User: A phenylalanine sits on a helix of ribosomal protein uL22, at a site otherwise rich in lysine and arginine. How does this minibinder meet it?

The bacterial target: MEAKAKLKFVRVAPRKMRKVLDLIRRKETEEALSILRFTSGRASPILQKLLRSALANAKVKENLYVAQATCDQGPTLSRWRPRSMGKANKIRKRTSHITIVLKEKQGESEVKSKKLKVKS

The starting binder: SVKERIKERIMEILEIAEGVNVEDPEAYEELEELEDRLDDINYEAIKEMLDSGDEKEYKKLFKLLQRVYKKIEEMMEEYEEIQNQ

Reply: All structures and outcomes here come from computation, and none from experiment. Binder M49, E55 and F62 gather around that phenylalanine, target F38. On binder helix 2, E35, D36, D39 and D40 form salt bridges with target R15, K16 and K19. Each round is compared with the baseline, the best design so far.

User: What does M49I do in helix 2?

Reply: It ranks worse and is dropped. Binder M49 rests against target F38, while the isoleucine variant has no reliably modelled pose. A shorter, branched side chain may fit poorly, but there are no new contacts to confirm that.

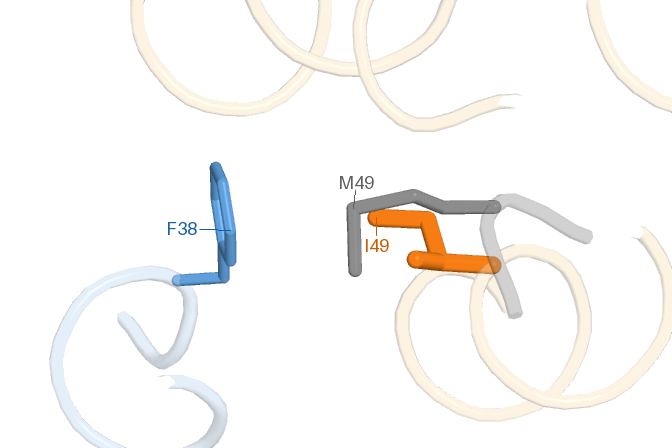
Binder M49I beside target F38, with the old side chain gray, the new one orange and target residues blue. Throughout, dashed lines are the polar contacts of just the one model drawn; the text goes by what most predictions agree on, which may be fewer bonds.

User: And Y43H with F62A?

Reply: The pair comes out behind in the prediction. Binder position 43, in helix 2, still touches target L23. Position 62, in helix 3, keeps target F38 and adds a backbone hydrogen bond to S40, while binder N42 loses its bond to the F38 backbone. Smaller side chains probably bury less surface, though this round cannot separate the two.

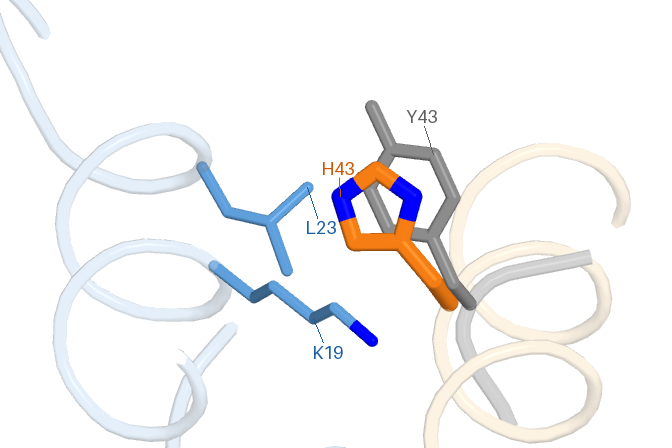
Binder Y43H with target K19 and L23.

User: What about D36E, which keeps the charge?

Reply: Predicted affinity is lower, so the starting design stays. Binder D36, in helix 2, pairs with target R15. The glutamate variant cannot be placed with confidence, leaving the cost of its extra length unexplained.

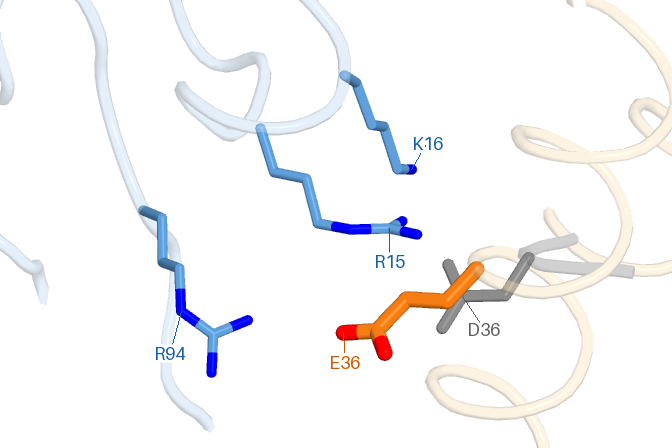
Binder D36E with target R15, K16 and R94.

User: How do I13V and E73Y fare together?

Reply: They give a predicted gain, and both enter the baseline. Binder position 13, in helix 1, has no lasting target contact either way. In helix 3, E73 has none, but Y73 lies against target R42, and the binder shifts. An aromatic ring suits arginine's flat charged group, so tyrosine is the likelier contributor, although it is not tested alone.

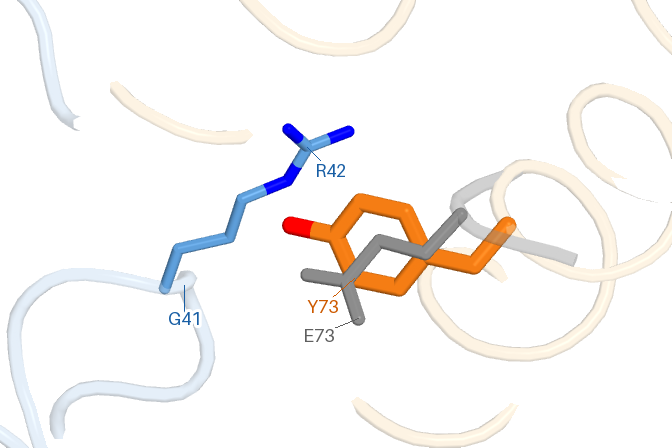
Binder E73Y with target G41 and R42.

User: What follows from D39E and L50F in helix 2?

Reply: They are predicted to be neutral and are not kept. Binder E39 retains the salt bridge to target K16, and F50 touches target I35 as leucine does. The pose moves, gaining contacts such as binder D36 with target R15 and losing others such as binder E32 with target K93. These may cancel.

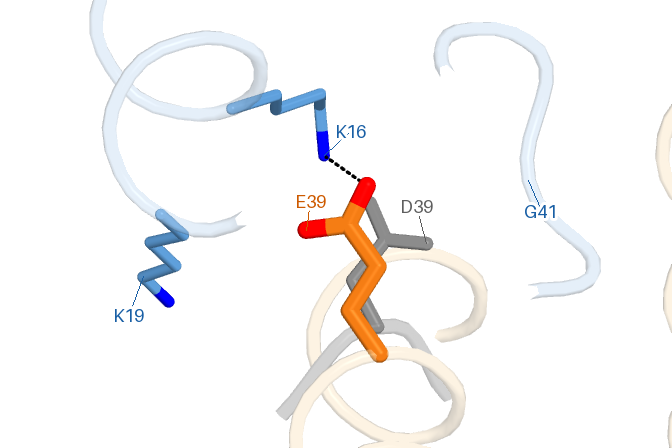
Binder D39E with target K16, K19 and G41.

User: And Y43H by itself?

Reply: It is predicted to be deleterious. In this baseline, binder Y43 lies against target K19 and V20. Histidine meets target L23 instead, the pose shifts, and binder N42 again loses its bond to the target F38 backbone. Other contacts appear, but the larger ring seems to seat helix 2 better.

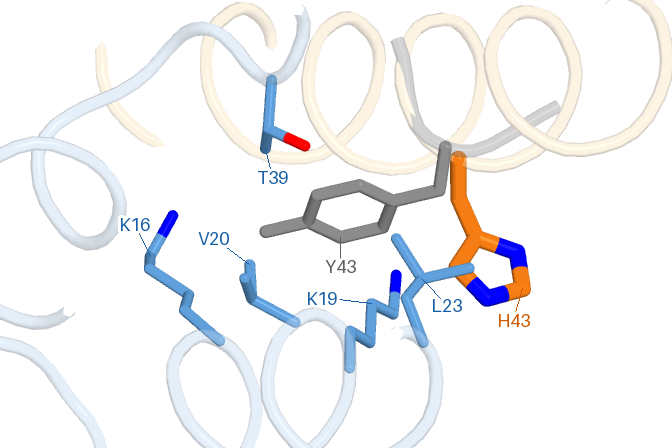
Binder Y43H with target K16, K19, V20, L23 and T39.

User: What happens with E32D, also in helix 2?

Reply: It ranks better and is carried forward. Binder E32 bridges to target K93, whereas the shorter D32 only grazes target K16 and R42. Elsewhere, binder D36 and E55 gain salt bridges to target R15 and R37, and binder Y43 reaches target L23, though some packing is lost. The benefit may therefore be indirect.

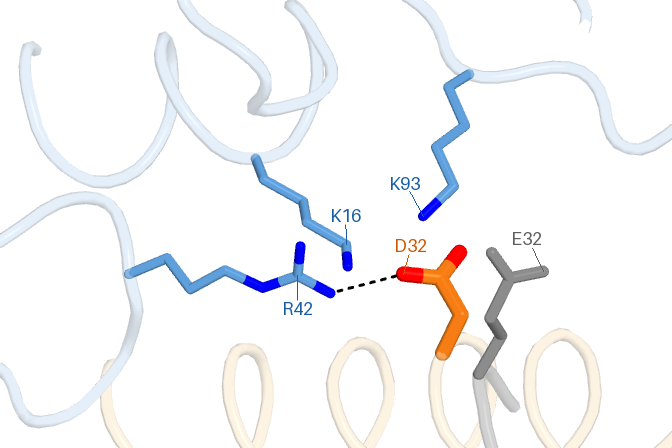
Binder E32D with target K16, R42 and K93.

User: How about N42Q, further along that helix?

Reply: Predicted affinity is higher, and Q42 joins the baseline. Binder N42 hydrogen-bonds to the backbone of target F38 and S40. Glutamine keeps the S40 bond and settles against T39 and S40. Its extra methylene plausibly lets it fit this target loop more closely while still offering an amide.

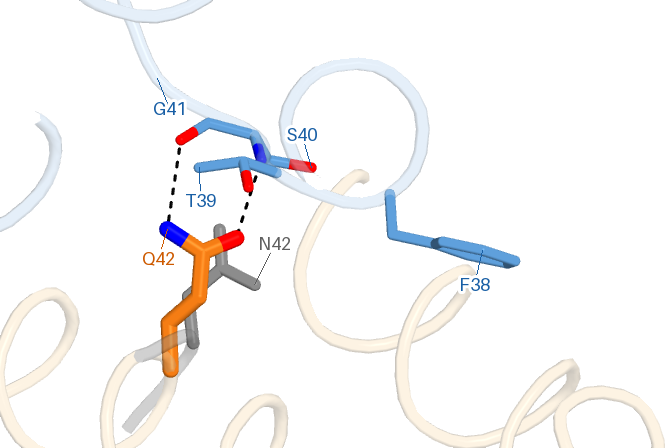
Binder N42Q with target F38, T39, S40 and G41.

User: What do Y43H and F62A do on this baseline?

Reply: They bring a predicted loss. Binder Y43 now hydrogen-bonds to target D22 and leans on D22 and L23; histidine touches K19 and L23 but lacks that bond. Binder A62 still meets target F38, presumably covering less of it than a ring does. Either change could contribute.

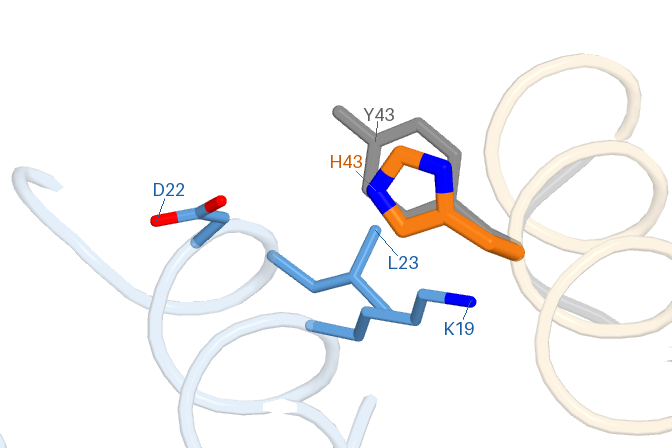
Binder Y43H with target K19, D22 and L23.

User: And P25D with Q83M?

Reply: The ranking is about level, so neither is kept. Binder position 25, in a loop, only brushes target N89 in both forms. At position 83, in helix 3, methionine lies against target R81 just as glutamine does.

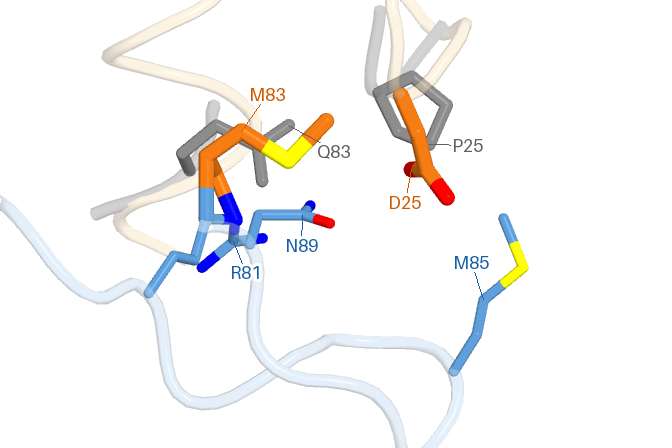
Binder Q83M and P25D with target R81, M85 and N89.

User: What about E55Y and L65A in helix 3?

Reply: The predicted loss is large. Binder E55 rests on target F38, but tyrosine finds no stable partner, and binder K59 meets F38 instead. Binder L65 skims target S40, which alanine does not. Leucine may also support the binder's own helix packing, but the two effects cannot be separated.

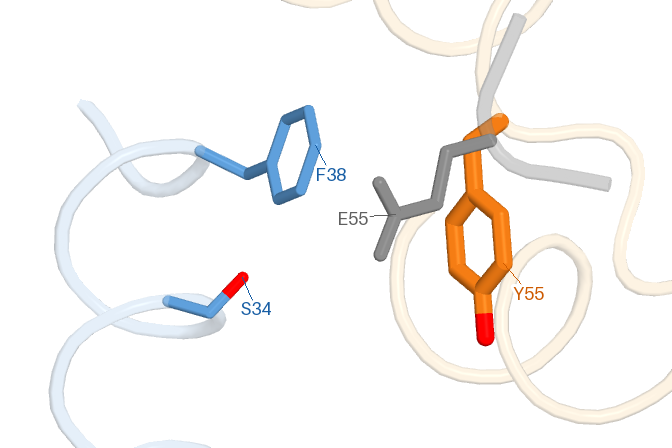
Binder E55Y with target S34 and F38.

User: How does the loop change E23A fare?

Reply: Predicted affinity is essentially unchanged, and the baseline stands. Neither side chain holds a target contact. Binder Y28 and Y79 leave target I91 while binder K47 meets target L23, with no evident net effect.

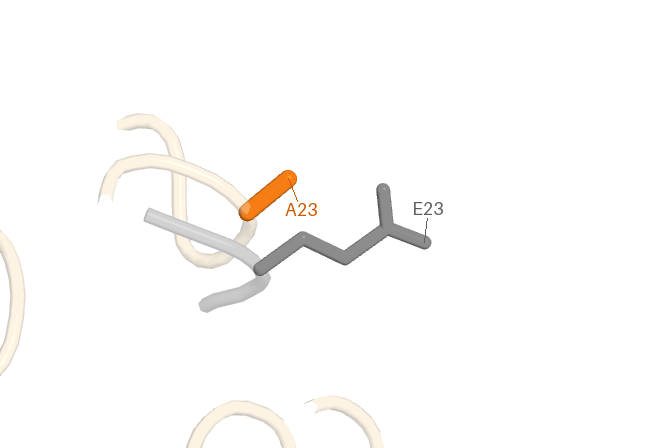
Binder E23A, with no target residue near enough to draw.

User: And E29A with D32E in helix 2?

Reply: They come out even in the prediction and are set aside. Binder position 29 has no steady partner either way. D32 bridges to target K16 in this baseline, and glutamate loses that link. Since this reverses an earlier gain without a clear cost, the preference for aspartate may depend on context.

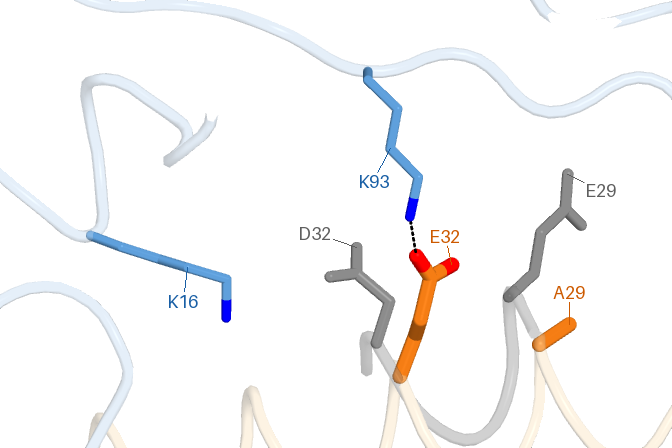
Binder D32E and E29A with target K16 and K93.

User: What do Q42N and L65D do?

Reply: They rank far worse. Binder N42 returns to bonding the backbone of target F38 and S40, giving up glutamine's packing. Binder D65 gains a hydrogen bond to target S40, but a charge replacing leucine may be costly to bury. The reversal probably explains part of the loss, leaving aspartate's share uncertain.

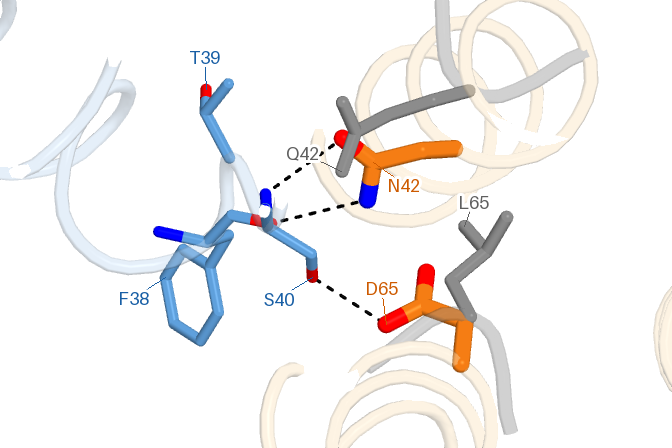
Binder Q42N and L65D with target F38, T39 and S40.

User: What about P25D alone?

Reply: It is predicted to be neutral, so proline stays. Where proline just brushes target N89, aspartate forms salt bridges with target R81 and R83 and a backbone hydrogen bond to R81. However, binder D32 loses target K16 and binder Y79 loses target I91. That trade may balance, and exposed salt bridges often add little.

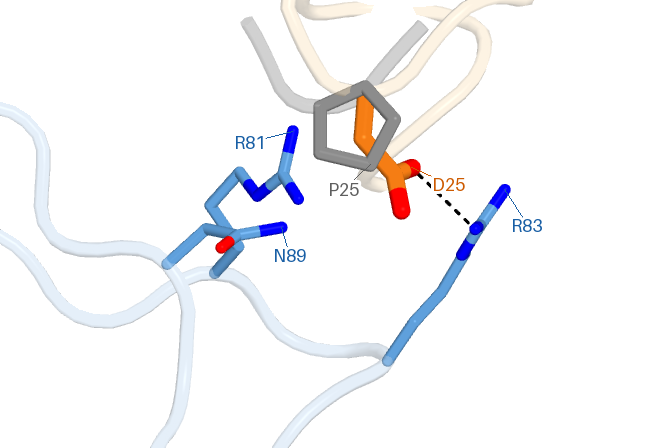
Binder P25D with target R81, R83 and N89.

User: How do F62M and Y69T fare in helix 3?

Reply: They come out far behind in the prediction. Binder M62 keeps contact with target F38, but T69 scarcely reaches target S40 and G41, which Y69 covers. Glycine leaves backbone open for a flat ring to lie on, so losing tyrosine is a plausible cause, though methionine may also cost something.

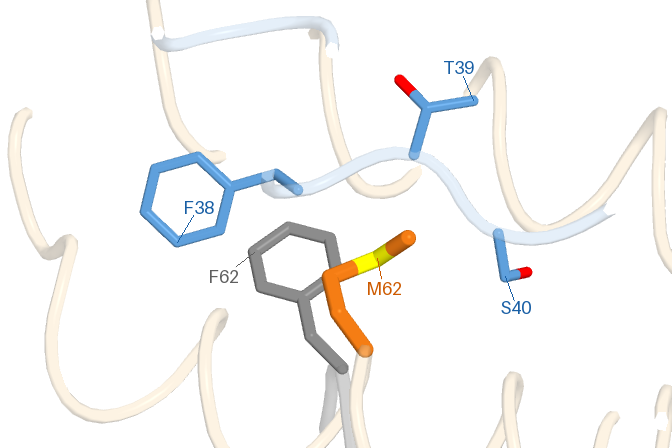
Binder F62M with target F38, T39 and S40.

User: And D39W with M49L in helix 2?

Reply: That pair ranks worse. Binder W39 lies against target V20 and T39, giving up aspartate's salt bridge to K16. Binder L49 loses methionine's hold on target F38, although binder Y58 gains contact there. The new packing apparently fails to repay what is lost.

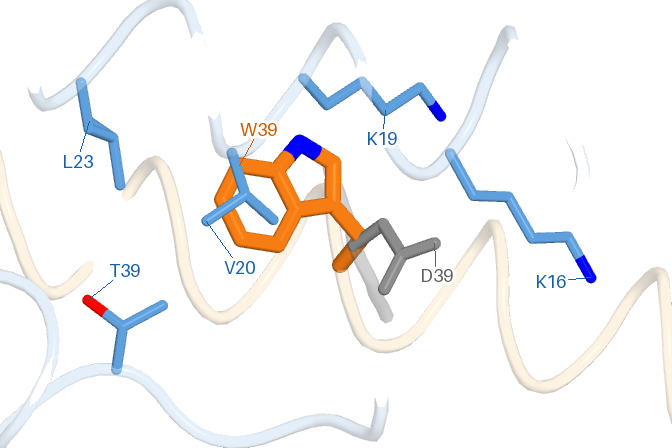
Binder D39W with target K16, K19, V20, L23 and T39.

User: What does K59R do in helix 3?

Reply: It makes no real predicted difference and is not adopted. The charge is conserved, and neither side chain engages the target consistently.

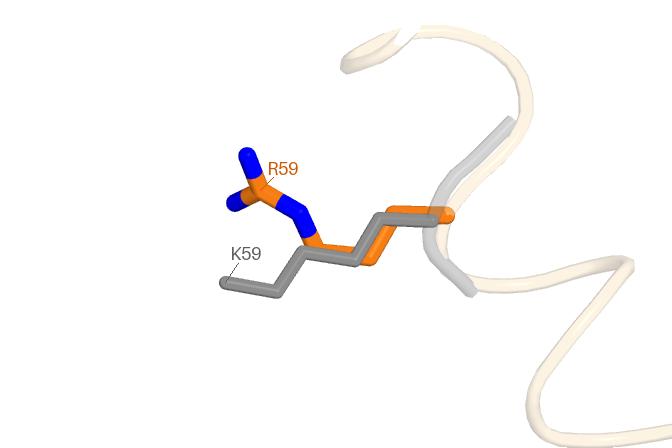
Binder K59R, with no target residue close enough to show.

User: Which design is best overall, and what does this target want?

Reply: The best carries I13V, E32D, N42Q and E73Y, and ranks far better than the start, with a confidently predicted interface: SVKERIKERIMEVLEIAEGVNVEDPEAYEELDELEDRLDDIQYEAIKEMLDSGDEKEYKKLFKLLQRVYKKIYEMMEEYEEIQNQ

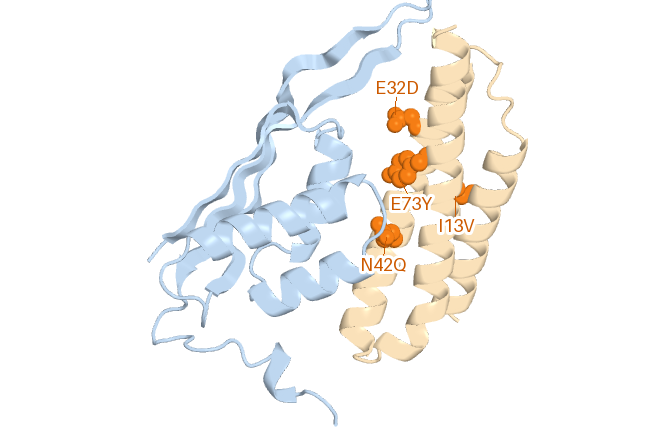
The whole final complex, with the target pale blue, the binder pale orange and side chains that differ from the start as orange spheres.

The predictions favor an acidic face on binder helix 2, with D32, E35, D36, D39 and D40 facing target R15, K16 and K19. Length can matter as well as charge: aspartate is preferred at 36, and less consistently at 32. Further along, they favor glutamine at 42 against target T39 and S40, and tyrosine at 43 against target D22 and L23.

Around target F38, the favored binder keeps M49, E55 and F62, with nonpolar I46 and L50 covering nearby target L23, T39 and I35. Binder tyrosines at 69 and 73 cover target S40 to R42, though the evidence for positions 55, 62, 69 and 73 comes only from paired changes.

The predictions argue against histidine at binder position 43 and isoleucine at 49 and, less certainly, against tryptophan at 39, replacing L65 or removing the rings at 62 and 69. The changes tried at binder positions 23, 25, 59 and 83 offer no predicted benefit, even where they add salt bridges.